Nanobody substitutions against an Algimonas HPt protein

The target is an HPt domain-containing protein from Algimonas, possibly just one domain of it. The site lies on its helices and mixes hydrophobic and charged side chains.

Target: MSERQIDFDHLNKYVGGDVALTREIFGLFVHQTEMWGRGLDPASDDDVWESVTHSLKGSAKAVGAVNLATLCEAAEALVGDKRRMGARDVAVQNIEFAIEQIRTEIQRWEHAQSLKDLRGE

Starting nanobody: QVQLVESGGGLVQPGGSLRLSCVDSRSISDYPGMNWYRQAPGKERELVAALILDLLSIYADSVKGRFTISRDNAKNTVYLQMRDLKPEDTAVYYCNLEPSNPGEEDPWGQGTQVTVSS

Backbone model:
């Protein structure tokens, strides 16, 4: 089974294997998750919590990260009657770990491209 | 129920311009991606432009520099501004919104015809 978090078949719908466009989408993911991740706070009002988790879900979908998207969708529901003590804390931990896994995959991809550039490929 | 309505197509001469619109009865800010596709007779539907997370615009090589995708959240509308139109741009144009929730349904509108002919 694939251990990758990024769905390159999904990306190819937009980029067709173009390295520069792929790099732009990955840069967008990193920027968006840094921005929205700062607002990922278990203590937030329901509206803020929903907005932040919804936006992180969108970022996940941009790179085809199904696991992160699933985690964000589950977190998005932790409002009102479903807002249980500690549930948001666990959701934040899982989301942050999944984001870091994707960032690591992006760094590996960037490294591989840099090696190709040095060889003139 | 998602209802996408494309409009703004028509018959234009080569070098002309059109602005296509796509309206959704729901807020378009709920969608992570907004796309324009086109399909000429006997051909497969192809991606023309995409606006990802309201920040990154991507274009097919054949339209780069001539087409611009944008949106207006206040009007729940996505636009495709087409300039310097060529006969090969003749097609039915469709907008498509990436669903915010997991699922396989990818609803299509009826499209709007663009015909570029002298």
């Amino acid at each position: 089974m694939s251990e990758r978090q990024i769905d390159f078949d999904h990306l190819n719908k937009y980029v067709g294997g173009d390295v520069a466009l792929t790099r732009e989408i990955f840069g967008l993911f990193v920027h968006q998750t840094e921005m929205w991740g700062r607002g990922l706070d278990p203590a937030s009002d329901d509206d803020v919590w929903e907005s932040v988790t919804h936006s992180l879900k969108g970022s996940a979908k941009a790179v085809g990260a199904v696991n992160l998207a699933t985690l964000c969708e589950a977190a998005e529901a932790l409002v009102g009657d479903k807002r249980r003590m500690g549930a948001r804390d666990v959701a934040v931990q899982n989301i942050e770990f999944a984001i870091e896994q994707i960032r690591t995959e992006i760094q590996r991809w960037e490294h591989a491209q840099s090696l190709k550039d040095l060889r003139g490929e | 129920q998602v209802q996408l309505v494309e409009s703004g197509g028509g018959l234009v001469q080569p070098g002309g311009s059109l602005r296509l619109s796509c309206v959704d009865s729901r807020s378009i800010s709920d969608y992570p991606g907004m796309n324009w596709y086109r399909q000429a007779p006997g051909k497969e539907r192809e991606l023309v432009a995409a606006l990802i997370l309201d920040l990154l615009s991507i274009y097919a090589d054949s339209v780069k520099g001539r087409f611009t995708i944008s949106r207006d959240n206040a009007k729940n509308t996505v636009y495709l501004q087409m300039r310097d139109l060529k006969p090969e741009d003749t097609a039915v144009y469709y907008c498509n919104l990436e669903p915010s929730n997991p699922g396989e349904e990818d609803p299509w509108g009826q499209g709007t015809q663009v015909t570029v002919s002298s």

All structures and binding effects here are computed and would need testing in the laboratory. Numbering is sequential along each chain, not an antibody scheme. Each mutant is compared with the parent, the best design so far.

Initially, nanobody Leu47, Ala50 and Ile52 surround target Tyr14, to which CDR3's Glu98 hydrogen-bonds. CDR2's Leu53 covers target Leu28, Gly58, Ser59 and Ala62.

1. What comes of changing leucine 56 to alanine in CDR2, with proline 99 to isoleucine, asparagine 101 to leucine and proline 102 to threonine in CDR3? The modelled interaction gets weaker. The mutant cannot be placed reliably, but alanine may be too short to replace Leu56 against target Glu24 and Ile25.

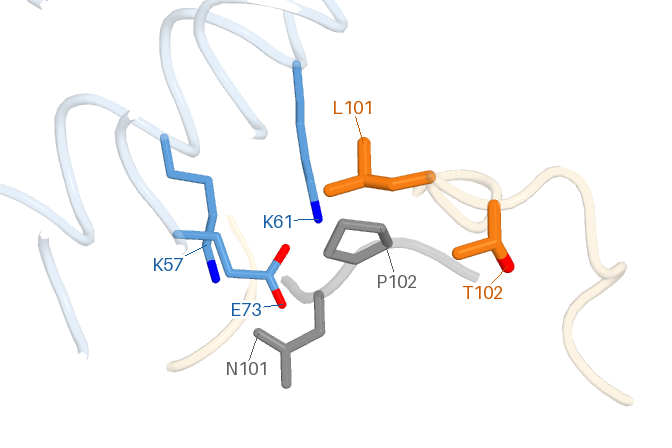
Leu101 and Thr102 on the parent's pose near target Lys57, Lys61 and Glu73, with old side chains gray, new ones orange and target residues blue. In every panel, a dashed line is a polar contact in that particular model; a bond that most other predictions lack is treated as absent in the text.

2. What about isoleucine 52 to leucine, isoleucine 58 to valine, asparagine 101 to tyrosine and proline 102 to leucine? This mutant is less likely to bind, by the model. Ile52 lies against target Tyr14 and Ile25, where altered branching could matter, but no dependable pose confirms this.

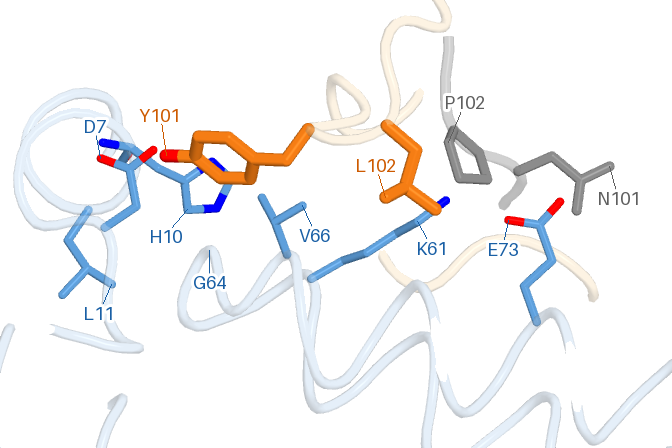
Tyr101 and Leu102 on the parent's pose near target His10, Lys61 and Glu73.

3. How do alanine 50 to serine and isoleucine 58 to tryptophan fare in CDR2? Predicted binding weakens. Serine adds polarity beside target Tyr14, and tryptophan adds bulk where Ile58 grazes target Leu21 and Ile25. With the pose uncertain, either could be responsible.

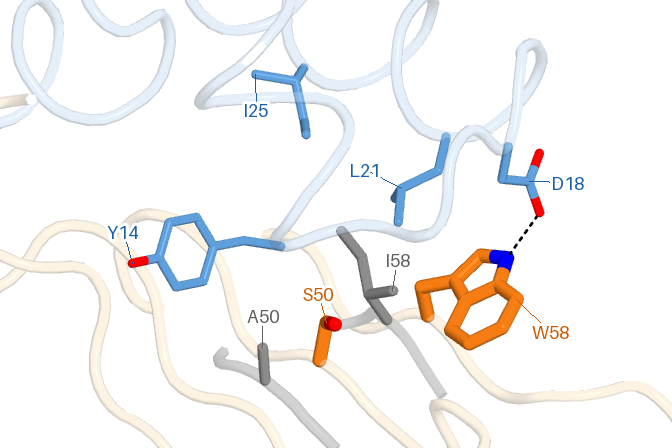
Ser50 and Trp58 with target Tyr14, Leu21 and Ile25.

4. Suppose we combine isoleucine 58 to valine, serine 100 to valine and asparagine 101 to aspartate? The model makes binding less likely. The parent's Asn101 makes a backbone hydrogen bond with target Lys61, but the mutant has no trustworthy pose to explain the decline.

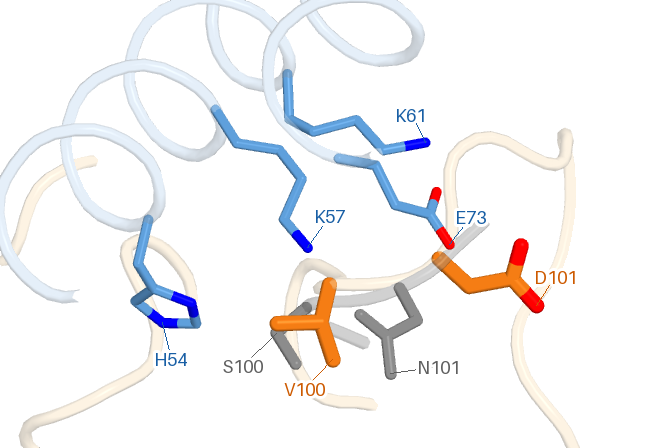
Val100 and Asp101 with target His54, Lys57, Lys61 and Glu73.

5. And serine 100 to valine, asparagine 101 to aspartate and proline 102 to leucine? The modelled interaction gets much stronger, making this the parent. Val100 meets target His54 and Lys57, and Asp101 forms a salt bridge with that lysine, despite target Glu73's like charge nearby. Leu102 settles against target Lys61, Ala69, Thr70 and Glu73, with a backbone hydrogen bond to the last. Mutants 2 and 4 each carry part of this set, so the combination may matter.

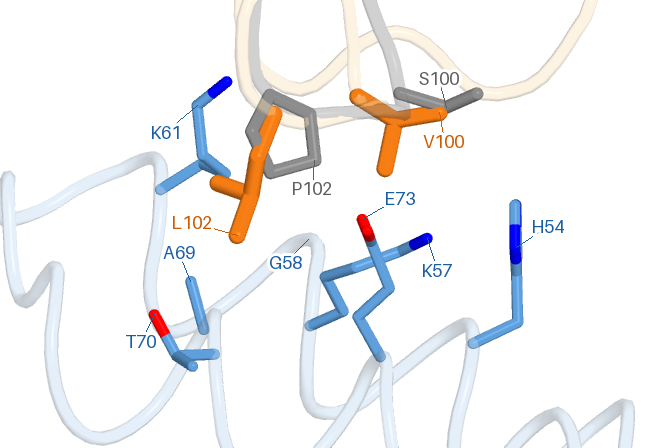
Val100 and Leu102 with target His54, Lys57, Ala69, Thr70 and Glu73.

6. What follows from glycine 33 to valine and asparagine 35 to leucine in CDR1, plus valine 100 to glutamate? Binding becomes less likely, by the model. Both CDR1 residues now press on target Tyr14, but nanobody Ala50 and Glu98 lose it, suggesting crowding. Glu100 trades valine's packing for a backbone hydrogen bond to target Lys61. A new salt bridge from nanobody Asp106 to target Lys13 apparently cannot compensate.

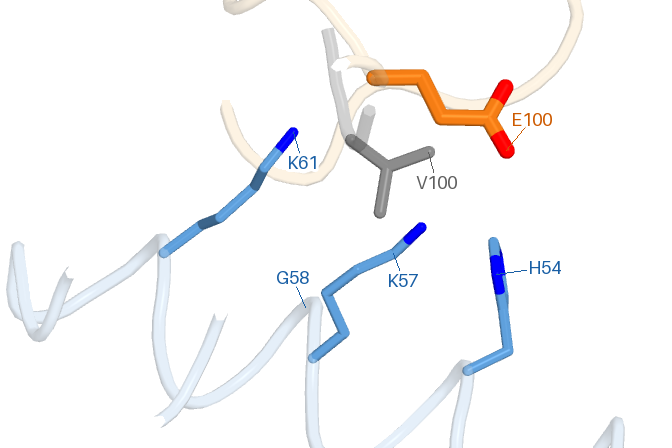
Glu100 with target His54, Lys57 and Lys61.

7. What happens with alanine 50 to glutamate and proline 99 to tryptophan? The modelled interaction weakens sharply. No reliable pose emerges. Glutamate may bury a charge against target Tyr14, while replacing proline may disturb its backbone hydrogen bond to target Lys61.

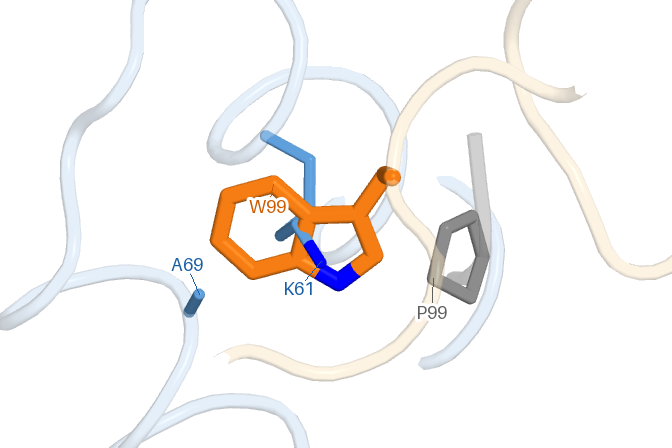
Trp99 on the parent's pose near target Lys61 and Ala69.

8. How about proline 32 to aspartate and leucine 102 to histidine? The mutant is far less likely to bind, by the model. Both original residues rest against target Lys61, and polar replacements may suit its hydrocarbon stem poorly, though the mutant's placement is uncertain.

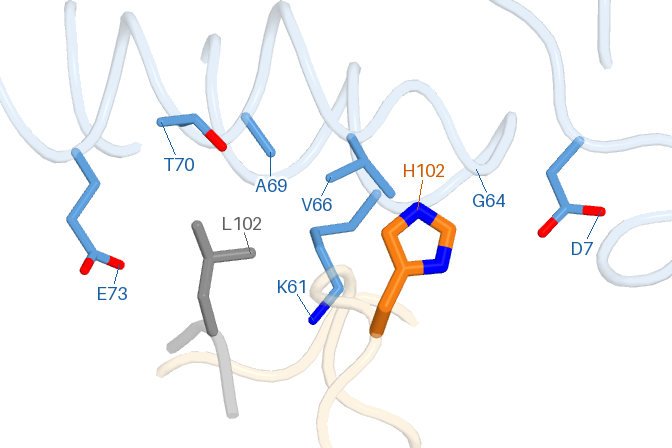
His102 on the parent's pose near target Lys61, Ala69, Thr70 and Glu73.

9. What results from isoleucine 28 to leucine, serine 29 to phenylalanine, glycine 33 to isoleucine and aspartate 54 to glycine? The modelled interaction strengthens, and all four carry forward. Phe29 takes over target His54 from nanobody Val100, while Ile33 gains target Tyr14 as nanobody Ile52 loses it. Nanobody positions 28 and 54 make no lasting contact. The new CDR1 packing may help, although Val33 also reaches the tyrosine in mutant 6.

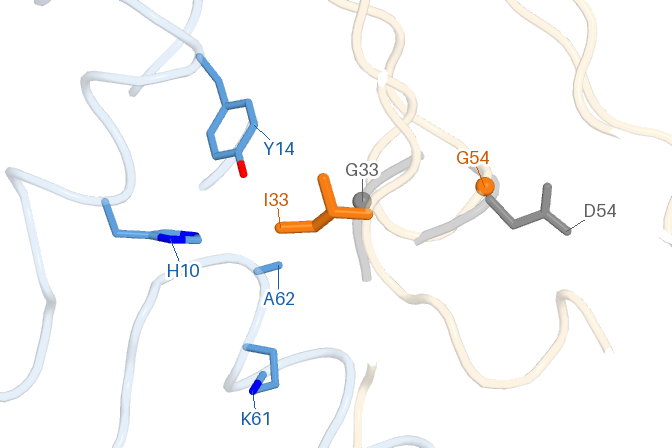
Ile33 and Gly54 with target His10, Tyr14, Lys61 and Ala62.

10. Where do leucine 53 to valine and leucine 56 to arginine lead? To a much weaker modelled interaction. Arg56 gains a salt bridge with target Glu24, but the shorter Val53 loses leucine's whole patch, and nanobody Leu102 loses its backbone hydrogen bond. These losses probably outweigh the new charge pair.

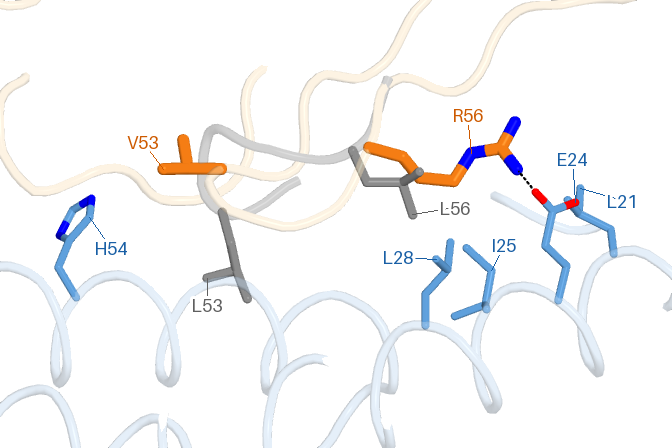
Val53 and Arg56 near target Glu24, Ile25 and Leu28, with the parent laid onto the mutant's pose.

11. What of leucine 53 to serine, leucine 55 to tryptophan and leucine 102 to phenylalanine? By the model, binding is much less likely. Trp55 keeps target Leu28 and adds His31, but little Ser53 only brushes the surface leucine covers. Phe102 touches target Lys61 and Ala69 while giving up Thr70 and Glu73.

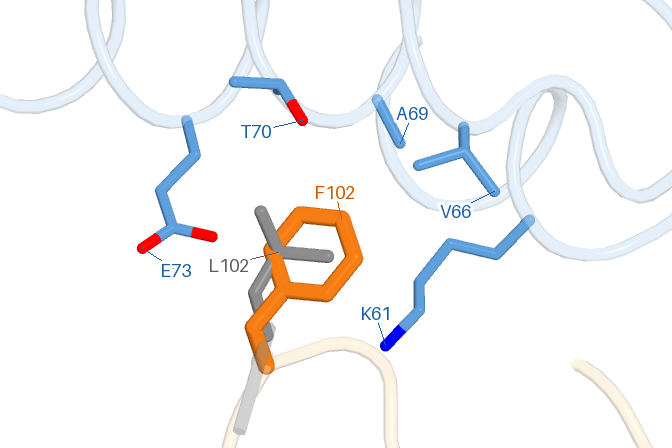
Phe102 with target Lys61, Ala69, Thr70 and Glu73.

12. Now consider proline 32 to leucine, leucine 53 to threonine and leucine 102 to phenylalanine: what changes? Predicted binding falls steeply. Leu32 extends to target Lys61 and Ala62, but Thr53 exchanges broad packing for a hydrogen bond to target Gln32. Phe102 again lacks target Thr70 and the backbone hydrogen bond to Glu73, suggesting the ring fits poorly.

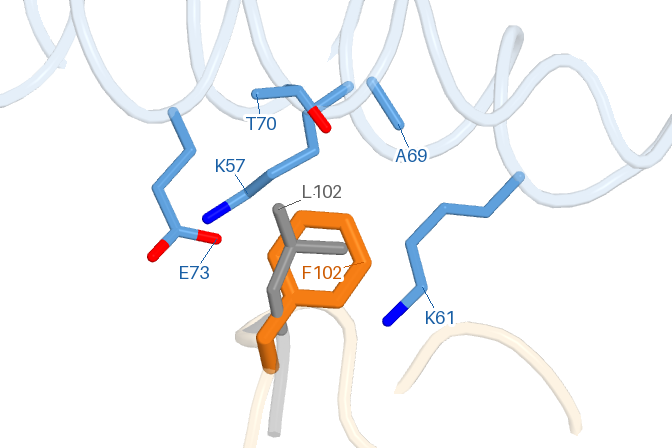
Phe102 with target Lys57, Lys61, Ala69 and Glu73.

13. What do proline 32 to alanine, leucine 55 to glutamate, isoleucine 58 to valine and valine 100 to tyrosine do? They weaken the modelled interaction. The smaller Ala32 leaves target Gly58, and Val58 loses target Ile25. Glu55 hydrogen-bonds to target Gln32, and Tyr100 shifts from target Lys57 to His54 and Gly58. Thinner hydrophobic packing is a plausible cause.

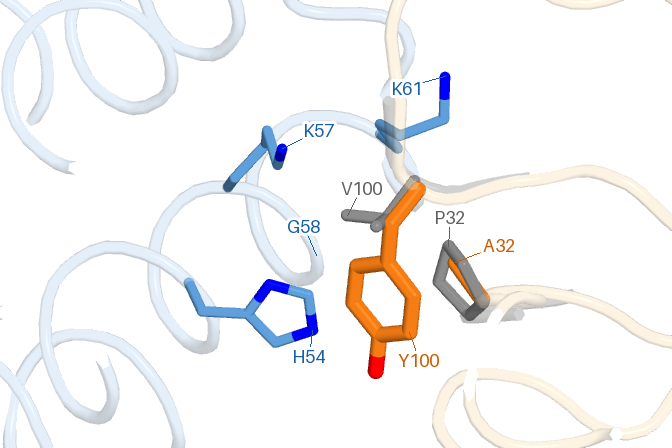
Ala32 and Tyr100 with target His54, Lys57, Gly58 and Lys61.

14. How does the model treat isoleucine 33 to leucine, leucine 53 to arginine, isoleucine 58 to proline and leucine 102 to valine? It finds binding far less likely. Leu33 keeps target Tyr14, and Arg53 retains most of leucine's packing while hydrogen-bonding to target Gln32 and the Ser55 backbone. Pro58 loses target Ile25, and Val102 loses target Thr70. These modest changes do not fully explain so large a drop.

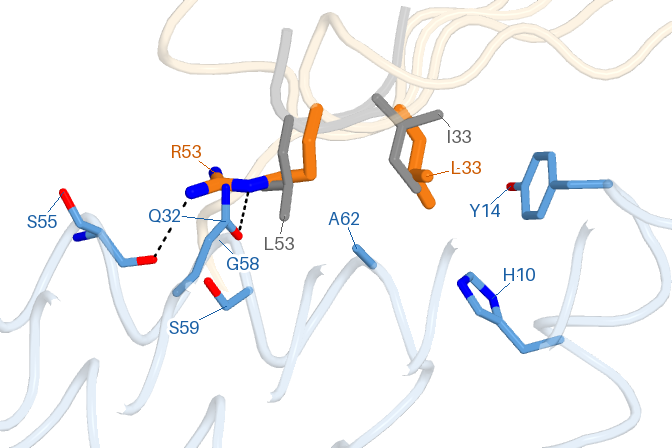
Leu33 and Arg53 with target Tyr14, Gln32, Ser55 and Ala62.

15. What is the effect of phenylalanine 29 to arginine and isoleucine 52 to phenylalanine? The mutant is more likely to bind, by the model, and becomes the parent. Where Ile52 touches only target Ile25, Phe52 also spans Tyr14 and Ala62, plausibly filling the space better. Arg29 replaces packing against target His54 with a backbone hydrogen bond. Neither substitution is tested alone.

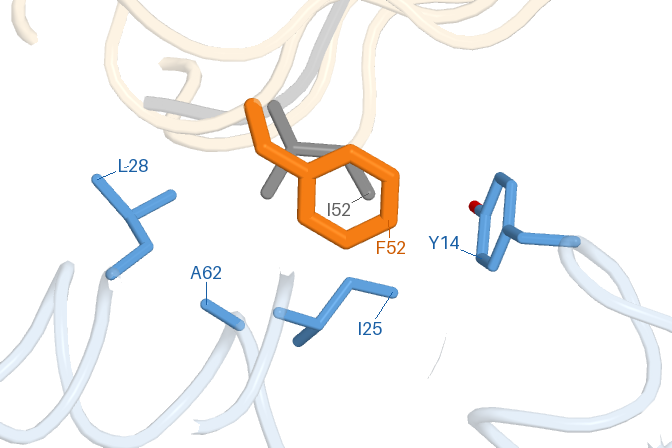
Phe52 with target Tyr14, Ile25, Leu28 and Ala62.

16. What about leucine 53 to phenylalanine, isoleucine 58 to tyrosine and leucine 102 to glutamate? The modelled interaction gets far weaker, with no convincing pose. The rings may overfill space around target Leu28 and Ile25, and Glu102 would face a like charge in target Glu73.

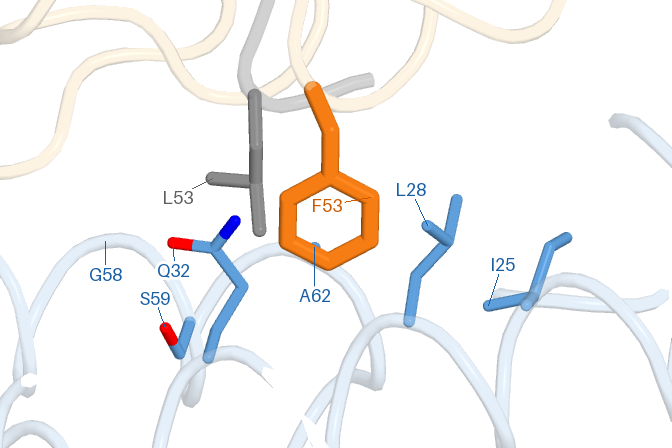
Phe53 on its site among target Leu28, Gln32, Gly58, Ser59 and Ala62.

The best design is mutant 15, which retains the substitutions of mutants 5 and 9 except that position 29 is now arginine. It has a confidently predicted interface and is far more likely to bind than the starting nanobody, by the model.

Final nanobody: QVQLVESGGGLVQPGGSLRLSCVDSRSLRDYPIMNWYRQAPGKERELVAALFLGLLSIYADSVKGRFTISRDNAKNTVYLQMRDLKPEDTAVYYCNLEPVDLGEEDPWGQGTQVTVSS

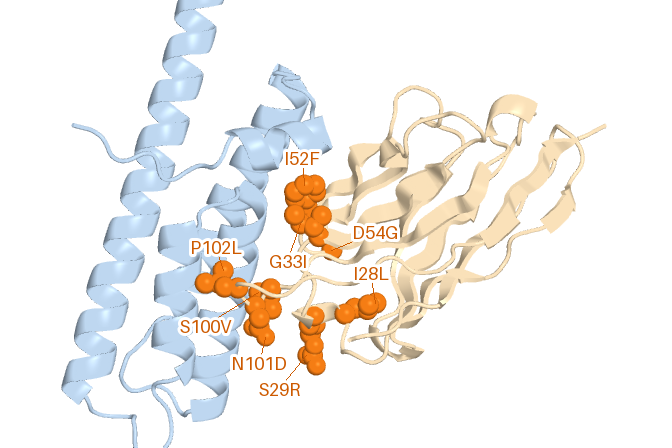
The final complex, with the target pale blue, the nanobody pale orange and side chains differing from the start as orange spheres.

The predictions favor hydrophobic cover for target Tyr14, Ile25 and Leu28, supplied by nanobody Ile33, Leu47, Ala50, Phe52, Ile58 and the leucines at 53, 55 and 56, with Glu98 hydrogen-bonding to the tyrosine. In CDR3 they favor Pro99 beside target Lys61, Val100 and an acidic Asp101 against target Lys57, and Leu102 over target Ala69, Thr70 and Glu73. In CDR1, Pro32 rests on target Gly58 and Lys61, while Arg29 and Asp30 hydrogen-bond to target His54.

They argue against replacing nanobody Leu53 or Leu102, putting polar groups at position 50, or trading packing for a salt bridge or hydrogen bond. Because every mutant combines substitutions, these preferences for individual positions remain inferences.